# A minibinder for a nucleoside phosphorylase domain, change by change

The surface this binder covers has three main parts: an extended loop with exposed backbone, a helix bearing small and nonpolar side chains, and a hydrophobic patch of sheet near a histidine-containing loop. It belongs to a nucleoside phosphorylase domain-containing protein from a Gammaproteobacteria bacterium. Every structure and outcome here comes from prediction rather than measurement.

Target sequence: MKRSDQNETPFLIGVLGGTVTTEDTNHTKTAGSSATPFGEPSAALQNLDMGLANVAFMARHGHPHAIAPHDINYRANLWALYEASVSAIIAIYAVGAIRNDLVIGDIVIPDQIIDYTWGREGSFNAKLGLNHFDFSEPFNAVVRQHLISSAKESGHSVHTTATYGCTQGPRLETSAEIERLRRDGCDLVGMTAMPEAALARELNIPFGGICLIVNAAAGRSDGPIRHQEISLAVARNSANLLDIVGRAARALGDILG

Starting binder, 63 residues: MDKDIVVVPFKILDRPFIILVKGKFDMLYLVKKDEVTDEDIKKAIEEFKKAIKESGGKWLSLF

The predicted pose of the binder on its target:
């Protein structure tokens, strides 16, 4: 374990997201294999230079072939980050808005999850042994705190609480399904936060999420935004979200360990 | 196709990036240099089109 007062390389932070590409990447593969005991990850880990941040990036949907949310090998992805010795994980999510104060382009740092998925392999217990771990708070408080403070430092507004309703996909939800999620207490709907959060907890890796609202959930209003403005709003707020992630990764890399 | 692609160059700290969005497709492109040039934008657009095509035109997501 490296101490920050020794001025050594910052601790490695994992980022789970979608598609990232470049002509010049510093790719870091997991030691010895692209395969894990749980199969192949969605993609090889990419070493991203986010300024002073030391980041291992996992493209959960793969590249170039997009893997649908229900087909992702979540165990292999989390295991690859574990083998790379990441000290924390920041997961990036695109979500639909259920809560009335959320509009397209908003950035949300969730604090709770309700899991509506099924059939996803959600535990390493065959290899790590059975553990009835506490999951009352599915997102790590320290990671959440640094995401929130990094947003404040950057001047980007965020919502600091929300319940992420995780649905199976690949189809989008019916309006009746969204009303059920709302009544259950979901503020957001997405398809990939579970089992990522639970697997990270099994590996004892601090895990936080950050979400971008990219649509209204089924049956909900898009608000005042015009359809031609949606892509630009998403693009600009994706940039704001990634600024927050880079700042948080640097801060976490300096203190975790 | 090109006129429907939203391109947003930005920096995280000192590292430049480009976000590309077309409808439900989006992608992050990392720039090798200290600043984004017109050539980098052109390359990023071509890589984005290629990634959409290789996905079968179904779904490509930054998230």

The binder's first two strands lay nonpolar side chains along the target helix, from Ser231 to Asp243. Its third strand pairs with the backbone of target Thr19 and Thr21. Its tail pairs with target Gly18 and Thr19, and the terminal Phe63 rests on target Ile92, Tyr93, Ala94 and Leu212. Each mutant is made from and compared with the current lead, initially this starting design.

## Leu30→Gln and Trp59→Tyr

Leu30→Gln in the third strand and Trp59→Tyr in the tail are together computed to be favorable. Gln30 gives up leucine's packing against target Val20 and Leu48, but adds hydrogen bonds to the backbone of target Glu23 and Asp49. Tyr59 stays against target His61 and exchanges Pro69 for Ala66. Elsewhere, binder Lys43 trades its salt bridge with target Glu23 for a bond to that residue's backbone.

A polar amide may suit the exposed target backbone better than leucine does, although either change could account for the gain. Both are carried forward.

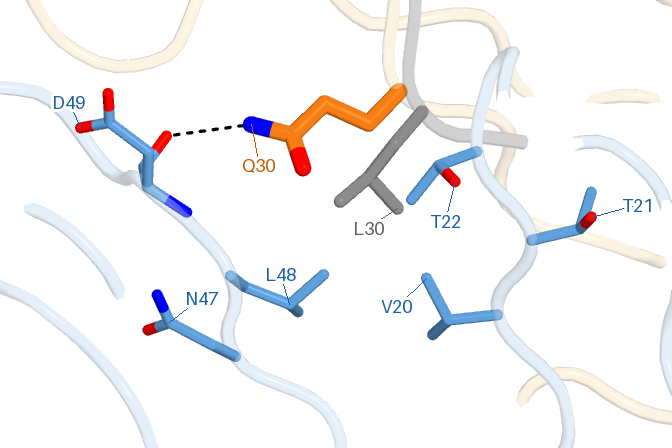
Leu30→Gln beside target Val20, Thr21, Thr22, Leu48 and Asp49, with the old side chain gray, the new one orange and target residues blue. Dashes in these pictures mark polar contacts in a single prediction; the description keeps to bonds found in a majority of the models.

## Glu54→Lys

With Glu54→Lys in the binder's helix, predicted affinity decreases sharply. Glu54 lies against target Pro64, whereas the lysine mutant cannot be placed reliably on the target. Reversing the charge may upset local electrostatics, but a contact with proline does not itself explain so large a loss.

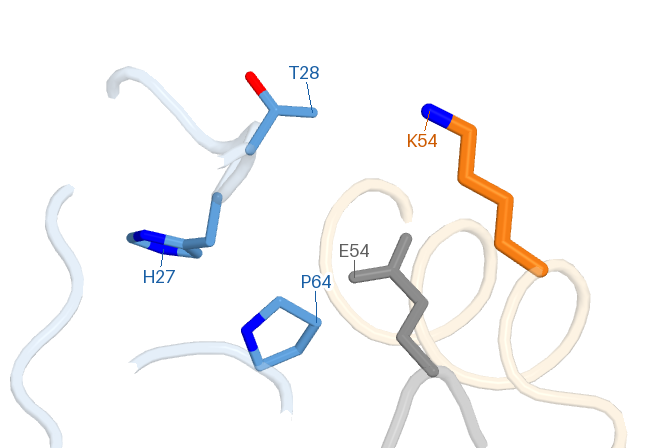
Glu54→Lys, overlaid on the lead's pose, near target His27, Thr28 and Pro64.

## Ile19→Val

The mutant carrying Ile19→Val in the second strand ranks higher. Both side chains touch Ala235, Ser238 and Ala239 on the target helix, so the contacts offer no clear cause. Valine keeps the β-branching that suits a strand and is one carbon smaller, which may let the sheet sit more comfortably against the helix. This mutant becomes the current lead.

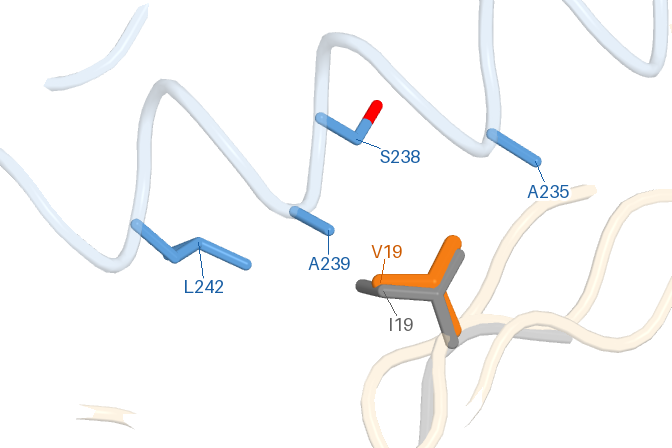
Ile19→Val facing target Ala235, Ser238, Ala239 and Leu242.

## Leu13→Gly

Leu13→Gly, in the loop between the first two strands, is predicted to be harmless, leaving the ranking about the same. Leucine contacts target Gly51 and Arg250. Glycine only grazes target Leu52, which binder Ile12 now packs against. The leucine side chain therefore seems dispensable, but with no gain the change is not kept.

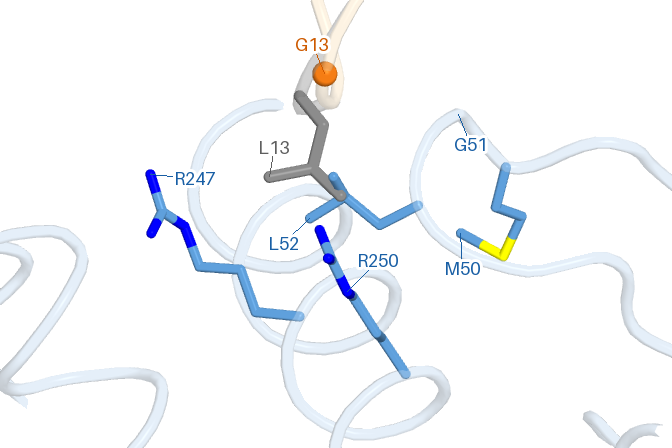
Leu13→Gly near target Gly51, Leu52 and Arg250.

## Phe10→Tyr and Lys43→Asn

Computed binding goes down steeply with Phe10→Tyr in the first strand and Lys43→Asn in the helix. In the current lead, Phe10 covers target Ala239 and Leu242, while Lys43 hardly reaches target Glu23. The mutant has no dependable bound arrangement. Burying a hydroxyl against nonpolar residues could be costly, and asparagine could also weaken the binder's helix.

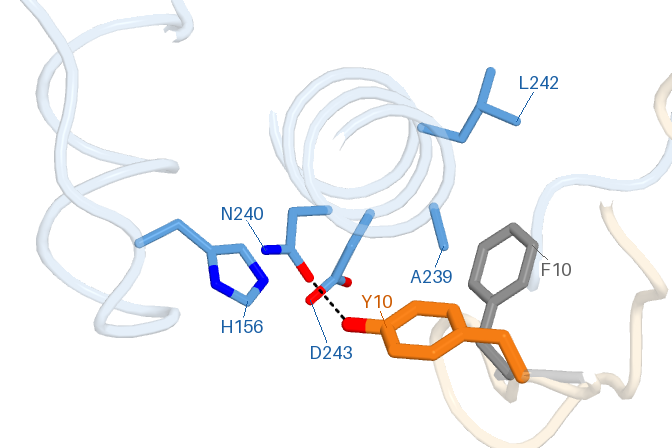
Phe10→Tyr beside target Ala239, Leu242 and Asp243.

## Val19→Met and Gln30→Met

The pair of strand changes Val19→Met and Gln30→Met is computed to be unfavorable. Met19 retains target Ala235 and Ser238 but loses Ala239. Met30 touches target Thr22 and Asp49 without the hydrogen bonds that Gln30 makes to them and to Thr21. The binder's tail gains some packing, apparently too little to offset the lost bonds, the longer side chain at binder position 19, or both.

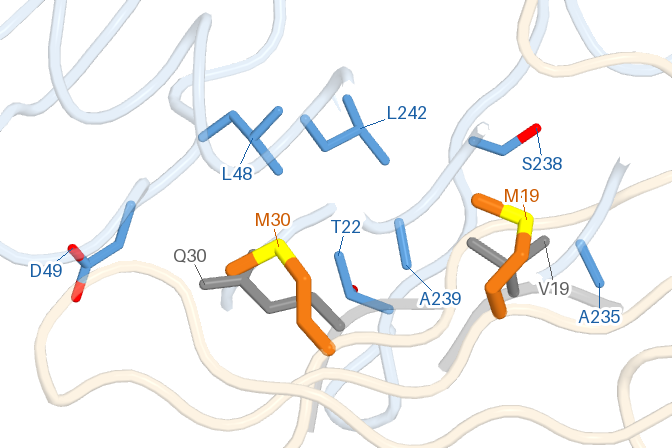
Gln30→Met and Val19→Met with target Thr22, Asp49, Ala235, Ser238 and Ala239.

## Val21→Gln and Met27→Ser

Combining Val21→Gln in the second strand with Met27→Ser in the third gives a mutant that ranks far lower. Gln21 still meets target Ser231 but shifts from Ala235 to Val234. Ser27 scarcely reaches target Thr19 and Thr21, which methionine covers, and binder Tyr29, Gln30 and Lys32 each lose a contact with the same loop. Replacing nonpolar side chains with polar ones plausibly loosens the sheet's fit, though each change's share is unknown.

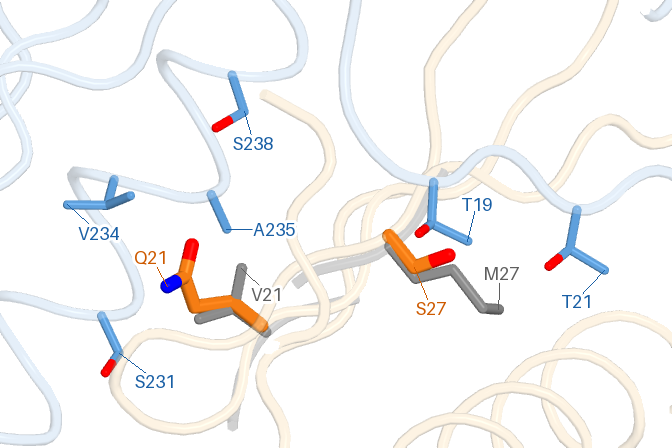
Val21→Gln and Met27→Ser with target Thr19, Thr21, Ser231, Val234 and Ala235.

## Val8→Leu and Phe63→Val

Val8→Leu in the first strand and Phe63→Val at the C-terminus are jointly predicted to be very harmful. Val8 sits on target Ala235 and Arg236, and Phe63 covers the patch formed by target Ile92, Tyr93, Ala94 and Leu212. The mutant's position on the target is uncertain. Valine is probably too short to replace the ring, while leucine may crowd the target helix.

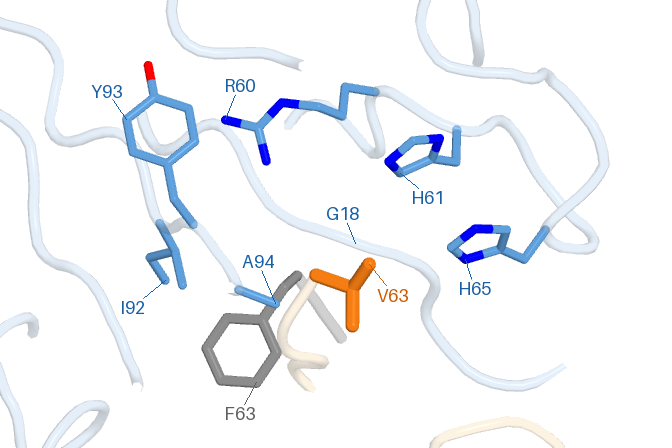
Phe63→Val near target Arg60, Ile92, Tyr93 and Ala94.

## Leu13→Tyr

Predicted affinity decreases with the loop change Leu13→Tyr. Tyrosine keeps target Gly51 and swaps Arg250 for Leu52. Meanwhile, binder Ile12 loses target Gly246, and binder Lys32 loses its salt bridge to target Asp24. Since glycine is tolerated here, the cost more likely comes from accommodating a bulky ring than from removing leucine.

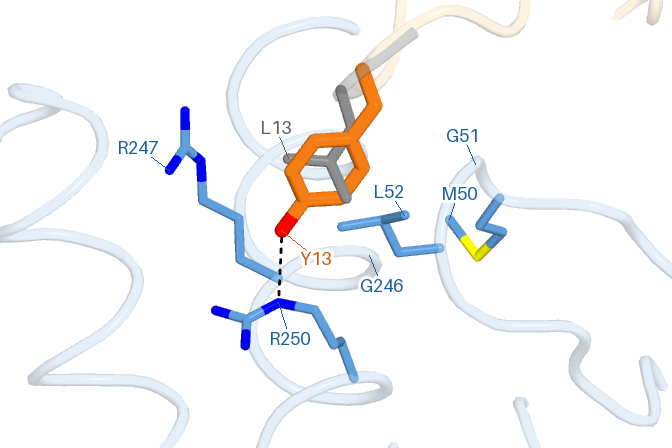
Leu13→Tyr among target Gly51, Leu52, Gly246 and Arg250.

## Tyr29→Lys

Tyr29→Lys in the third strand is computed to be strongly unfavorable. Tyrosine lies along target Thr21, Thr22 and Glu23 and hydrogen-bonds to the Glu23 backbone. Although lysine could in principle pair with that glutamate, no convincing complex emerges. The ring's broad surface and its hydrogen bond seem to matter more here than a complementary charge.

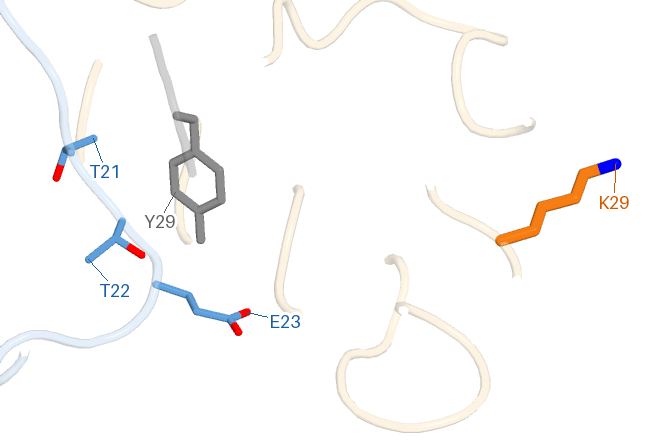
Tyr29→Lys, overlaid on the lead's pose, beside target Thr21, Thr22 and Glu23.

## Phe10→Val and Leu28→Trp

With Phe10→Val in the first strand and Leu28→Trp in the third, the design ranks much lower. Both original side chains touch target Leu242. Binder Leu28 also contacts target Val20 and pairs its backbone with target Thr19 and Thr21. The mutant lacks a trustworthy placement, so the cause is conjecture: valine may leave a gap, and tryptophan may push the paired backbones apart.

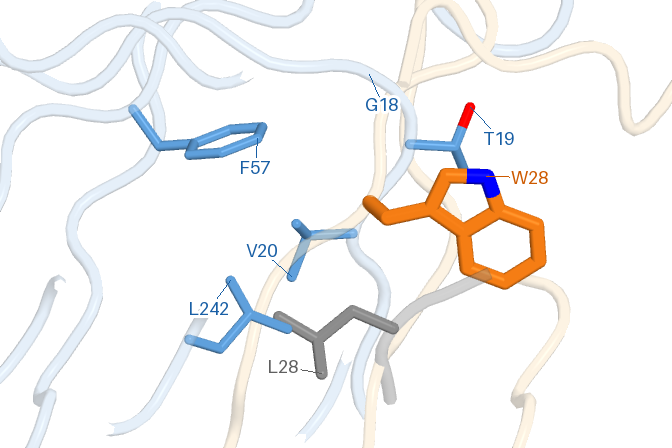
Leu28→Trp, overlaid on the lead's pose, among target Thr19, Val20, Phe57 and Leu242.

## Val19→Ile and Leu60→Ile

Val19→Ile in the second strand plus Leu60→Ile in the tail makes computed binding go down markedly. Ile19 touches the same target helix residues as valine, and Ile60 stays on target Thr19, so the direct contacts explain little. Restoring Ile19 undoes an earlier gain. The size of the drop suggests that β-branching at binder position 60 may add a cost, perhaps by constraining the tail.

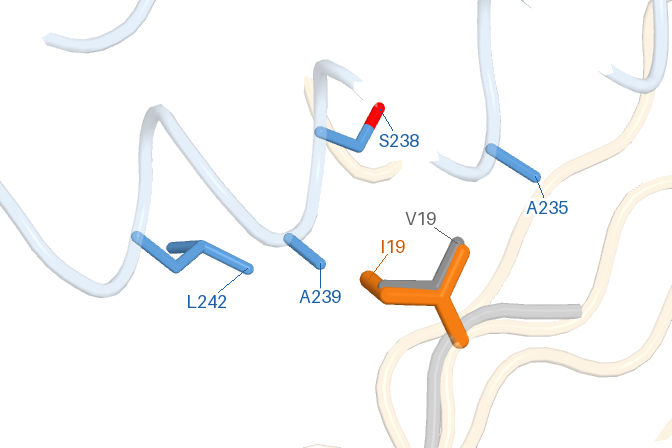
Val19→Ile facing target Ala235, Ser238, Ala239 and Leu242.

## Lys43→Arg and Leu60→Met

Predicted affinity decreases greatly when Lys43→Arg in the helix accompanies Leu60→Met in the tail. Lys43 only brushes target Glu23, and Leu60 leans on target Thr19. Both changes are conservative, yet the binding mode becomes uncertain, for reasons these contacts do not reveal. Together with the preceding mutant, this hints that leucine's shape matters at binder position 60, though neither isolates it.

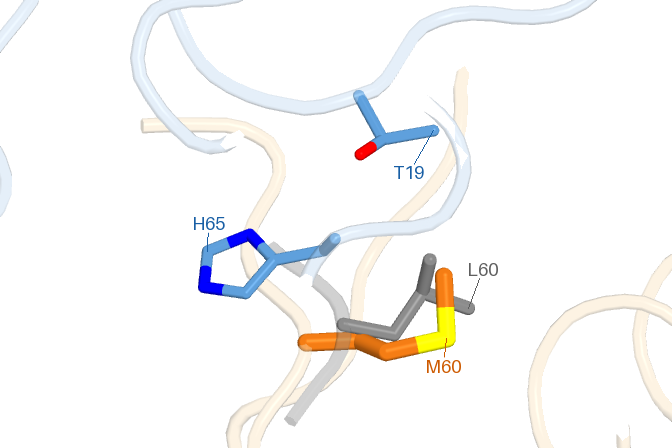
Leu60→Met near target Thr19 and His65.

## Phe10→Asp and Asp40→Lys

Phe10→Asp in the first strand and Asp40→Lys in the helix are predicted to be severely harmful as a pair. Asp40 lies near target Glu23, so lysine might relieve a repulsion. Asp10, however, would put a charge on target Ala239 and Leu242, close to the acidic Asp243. No reliable complex is obtained, and any benefit from the lysine may be masked by losing the phenyl ring.

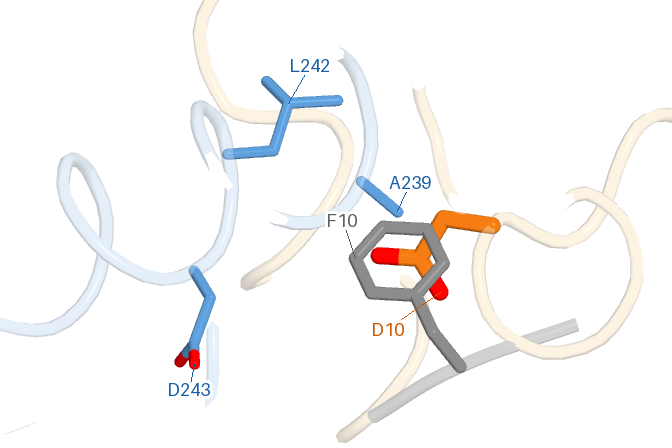
Phe10→Asp, overlaid on the lead's pose, beside target Ala239, Leu242 and Asp243.

## Arg15→Tyr and Leu28→Lys

The mutant with Arg15→Tyr in the second strand and Leu28→Lys in the third ranks far lower. Arg15 runs along target Asp49, Met50 and Gly51 and forms a salt bridge with Asp49, which tyrosine cannot replace. Lys28 would bring a charge against target Val20 and Leu242. Either could explain why this mutant has no well-defined seat on the target.

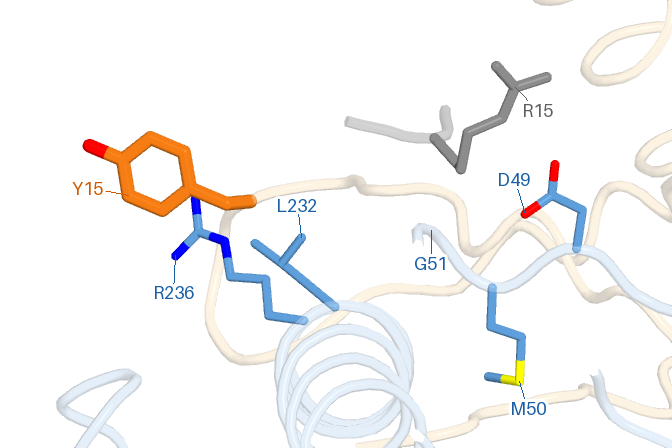
Arg15→Tyr, overlaid on the lead's pose, near target Asp49, Met50 and Gly51.

## Glu54→Met and Ser55→Asn

The neighboring helix changes Glu54→Met and Ser55→Asn are computed to be highly unfavorable. Met54 preserves the contact with target Pro64. Where serine only skims that proline, Asn55 bonds to the backbone of target Pro64 and Ala66 and touches His65. These added contacts do not explain the decline. This mutant and Glu54→Lys both remove the same carboxylate, which suggests that it matters.

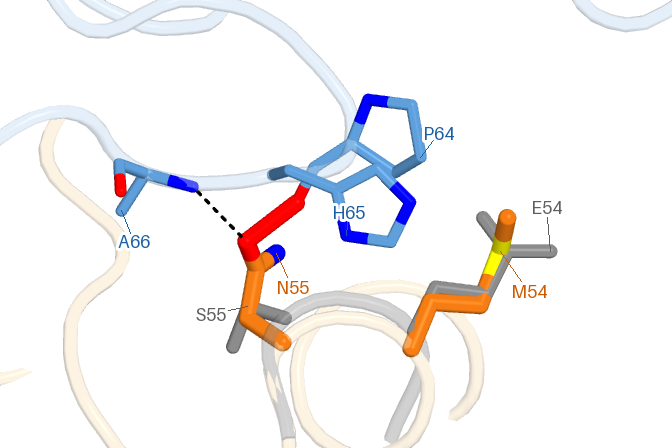
Ser55→Asn and Glu54→Met beside target Pro64, His65 and Ala66.

## Asp26→Ser and Val36→Ile

Asp26→Ser in the third strand and Val36→Ile in the loop that follows are together predicted to be helpful. Neither position touches the target consistently, before or after, and the only new contact is between binder Leu62 and target Ser238. The benefit is presumably indirect: serine generally suits a strand better than aspartate, and isoleucine may improve the binder's internal packing. Both changes are carried forward.

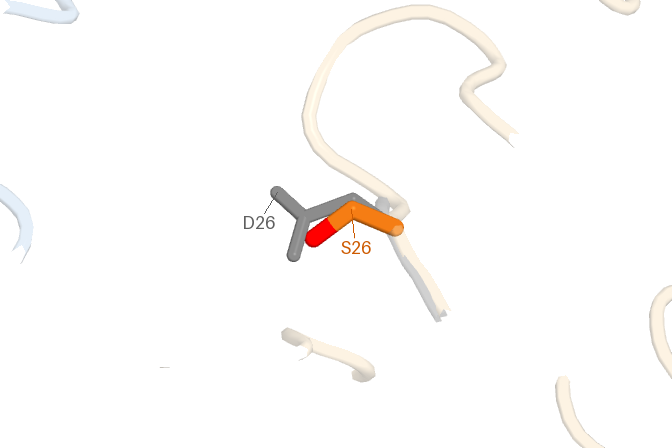
Asp26→Ser, with no target residue close enough to be drawn.

## The design with Ile19→Val, Asp26→Ser, Leu30→Gln, Val36→Ile and Trp59→Tyr

The best design overall carries these five changes. It ranks far higher than the start, and its interface is predicted with confidence.

Final sequence: MDKDIVVVPFKILDRPFIVLVKGKFSMLYQVKKDEITDEDIKKAIEEFKKAIKESGGKYLSLF

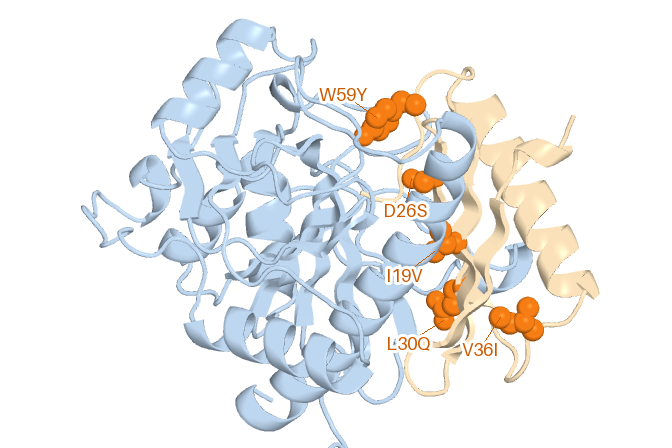
The whole final complex, with the target pale blue, the binder pale orange and the side chains that differ from the start as orange spheres.

## What this target wants from a binder

Along the target helix, the predictions favor a close-fitting nonpolar face, supplied by binder Val6, Val8, Val19 and Val21, with Phe10 and Ile12 over target Leu242. The clearest evidence is for valine over isoleucine at binder position 19. Every mutant lacking Phe10 ranks far lower, though each carries a second change.

Along target Gly18 to Glu23, they favor backbone pairing through binder positions 28, 30, 61 and 62. Tyrosine is strongly preferred to lysine at binder position 29. Paired changes suggest keeping nonpolar Met27, Leu28 and Leu60, along with the hydrogen-bonding Gln30.

Elsewhere, the favored design places aromatic Phe63 on the target's hydrophobic sheet patch and basic Arg15 against target Asp49. Binder Tyr59 hydrogen-bonds to target His61, and binder Glu54, where an acid appears preferable, to target His63.

The predictions argue against lysine at binder positions 29 and 54 and tyrosine at 13. Less directly, they discourage polar groups on the nonpolar face, bulk or charge at binder position 28, and a small side chain at 63. They also favor binder Ser26 and Ile36 as a pair, so positions away from the interface deserve attention too.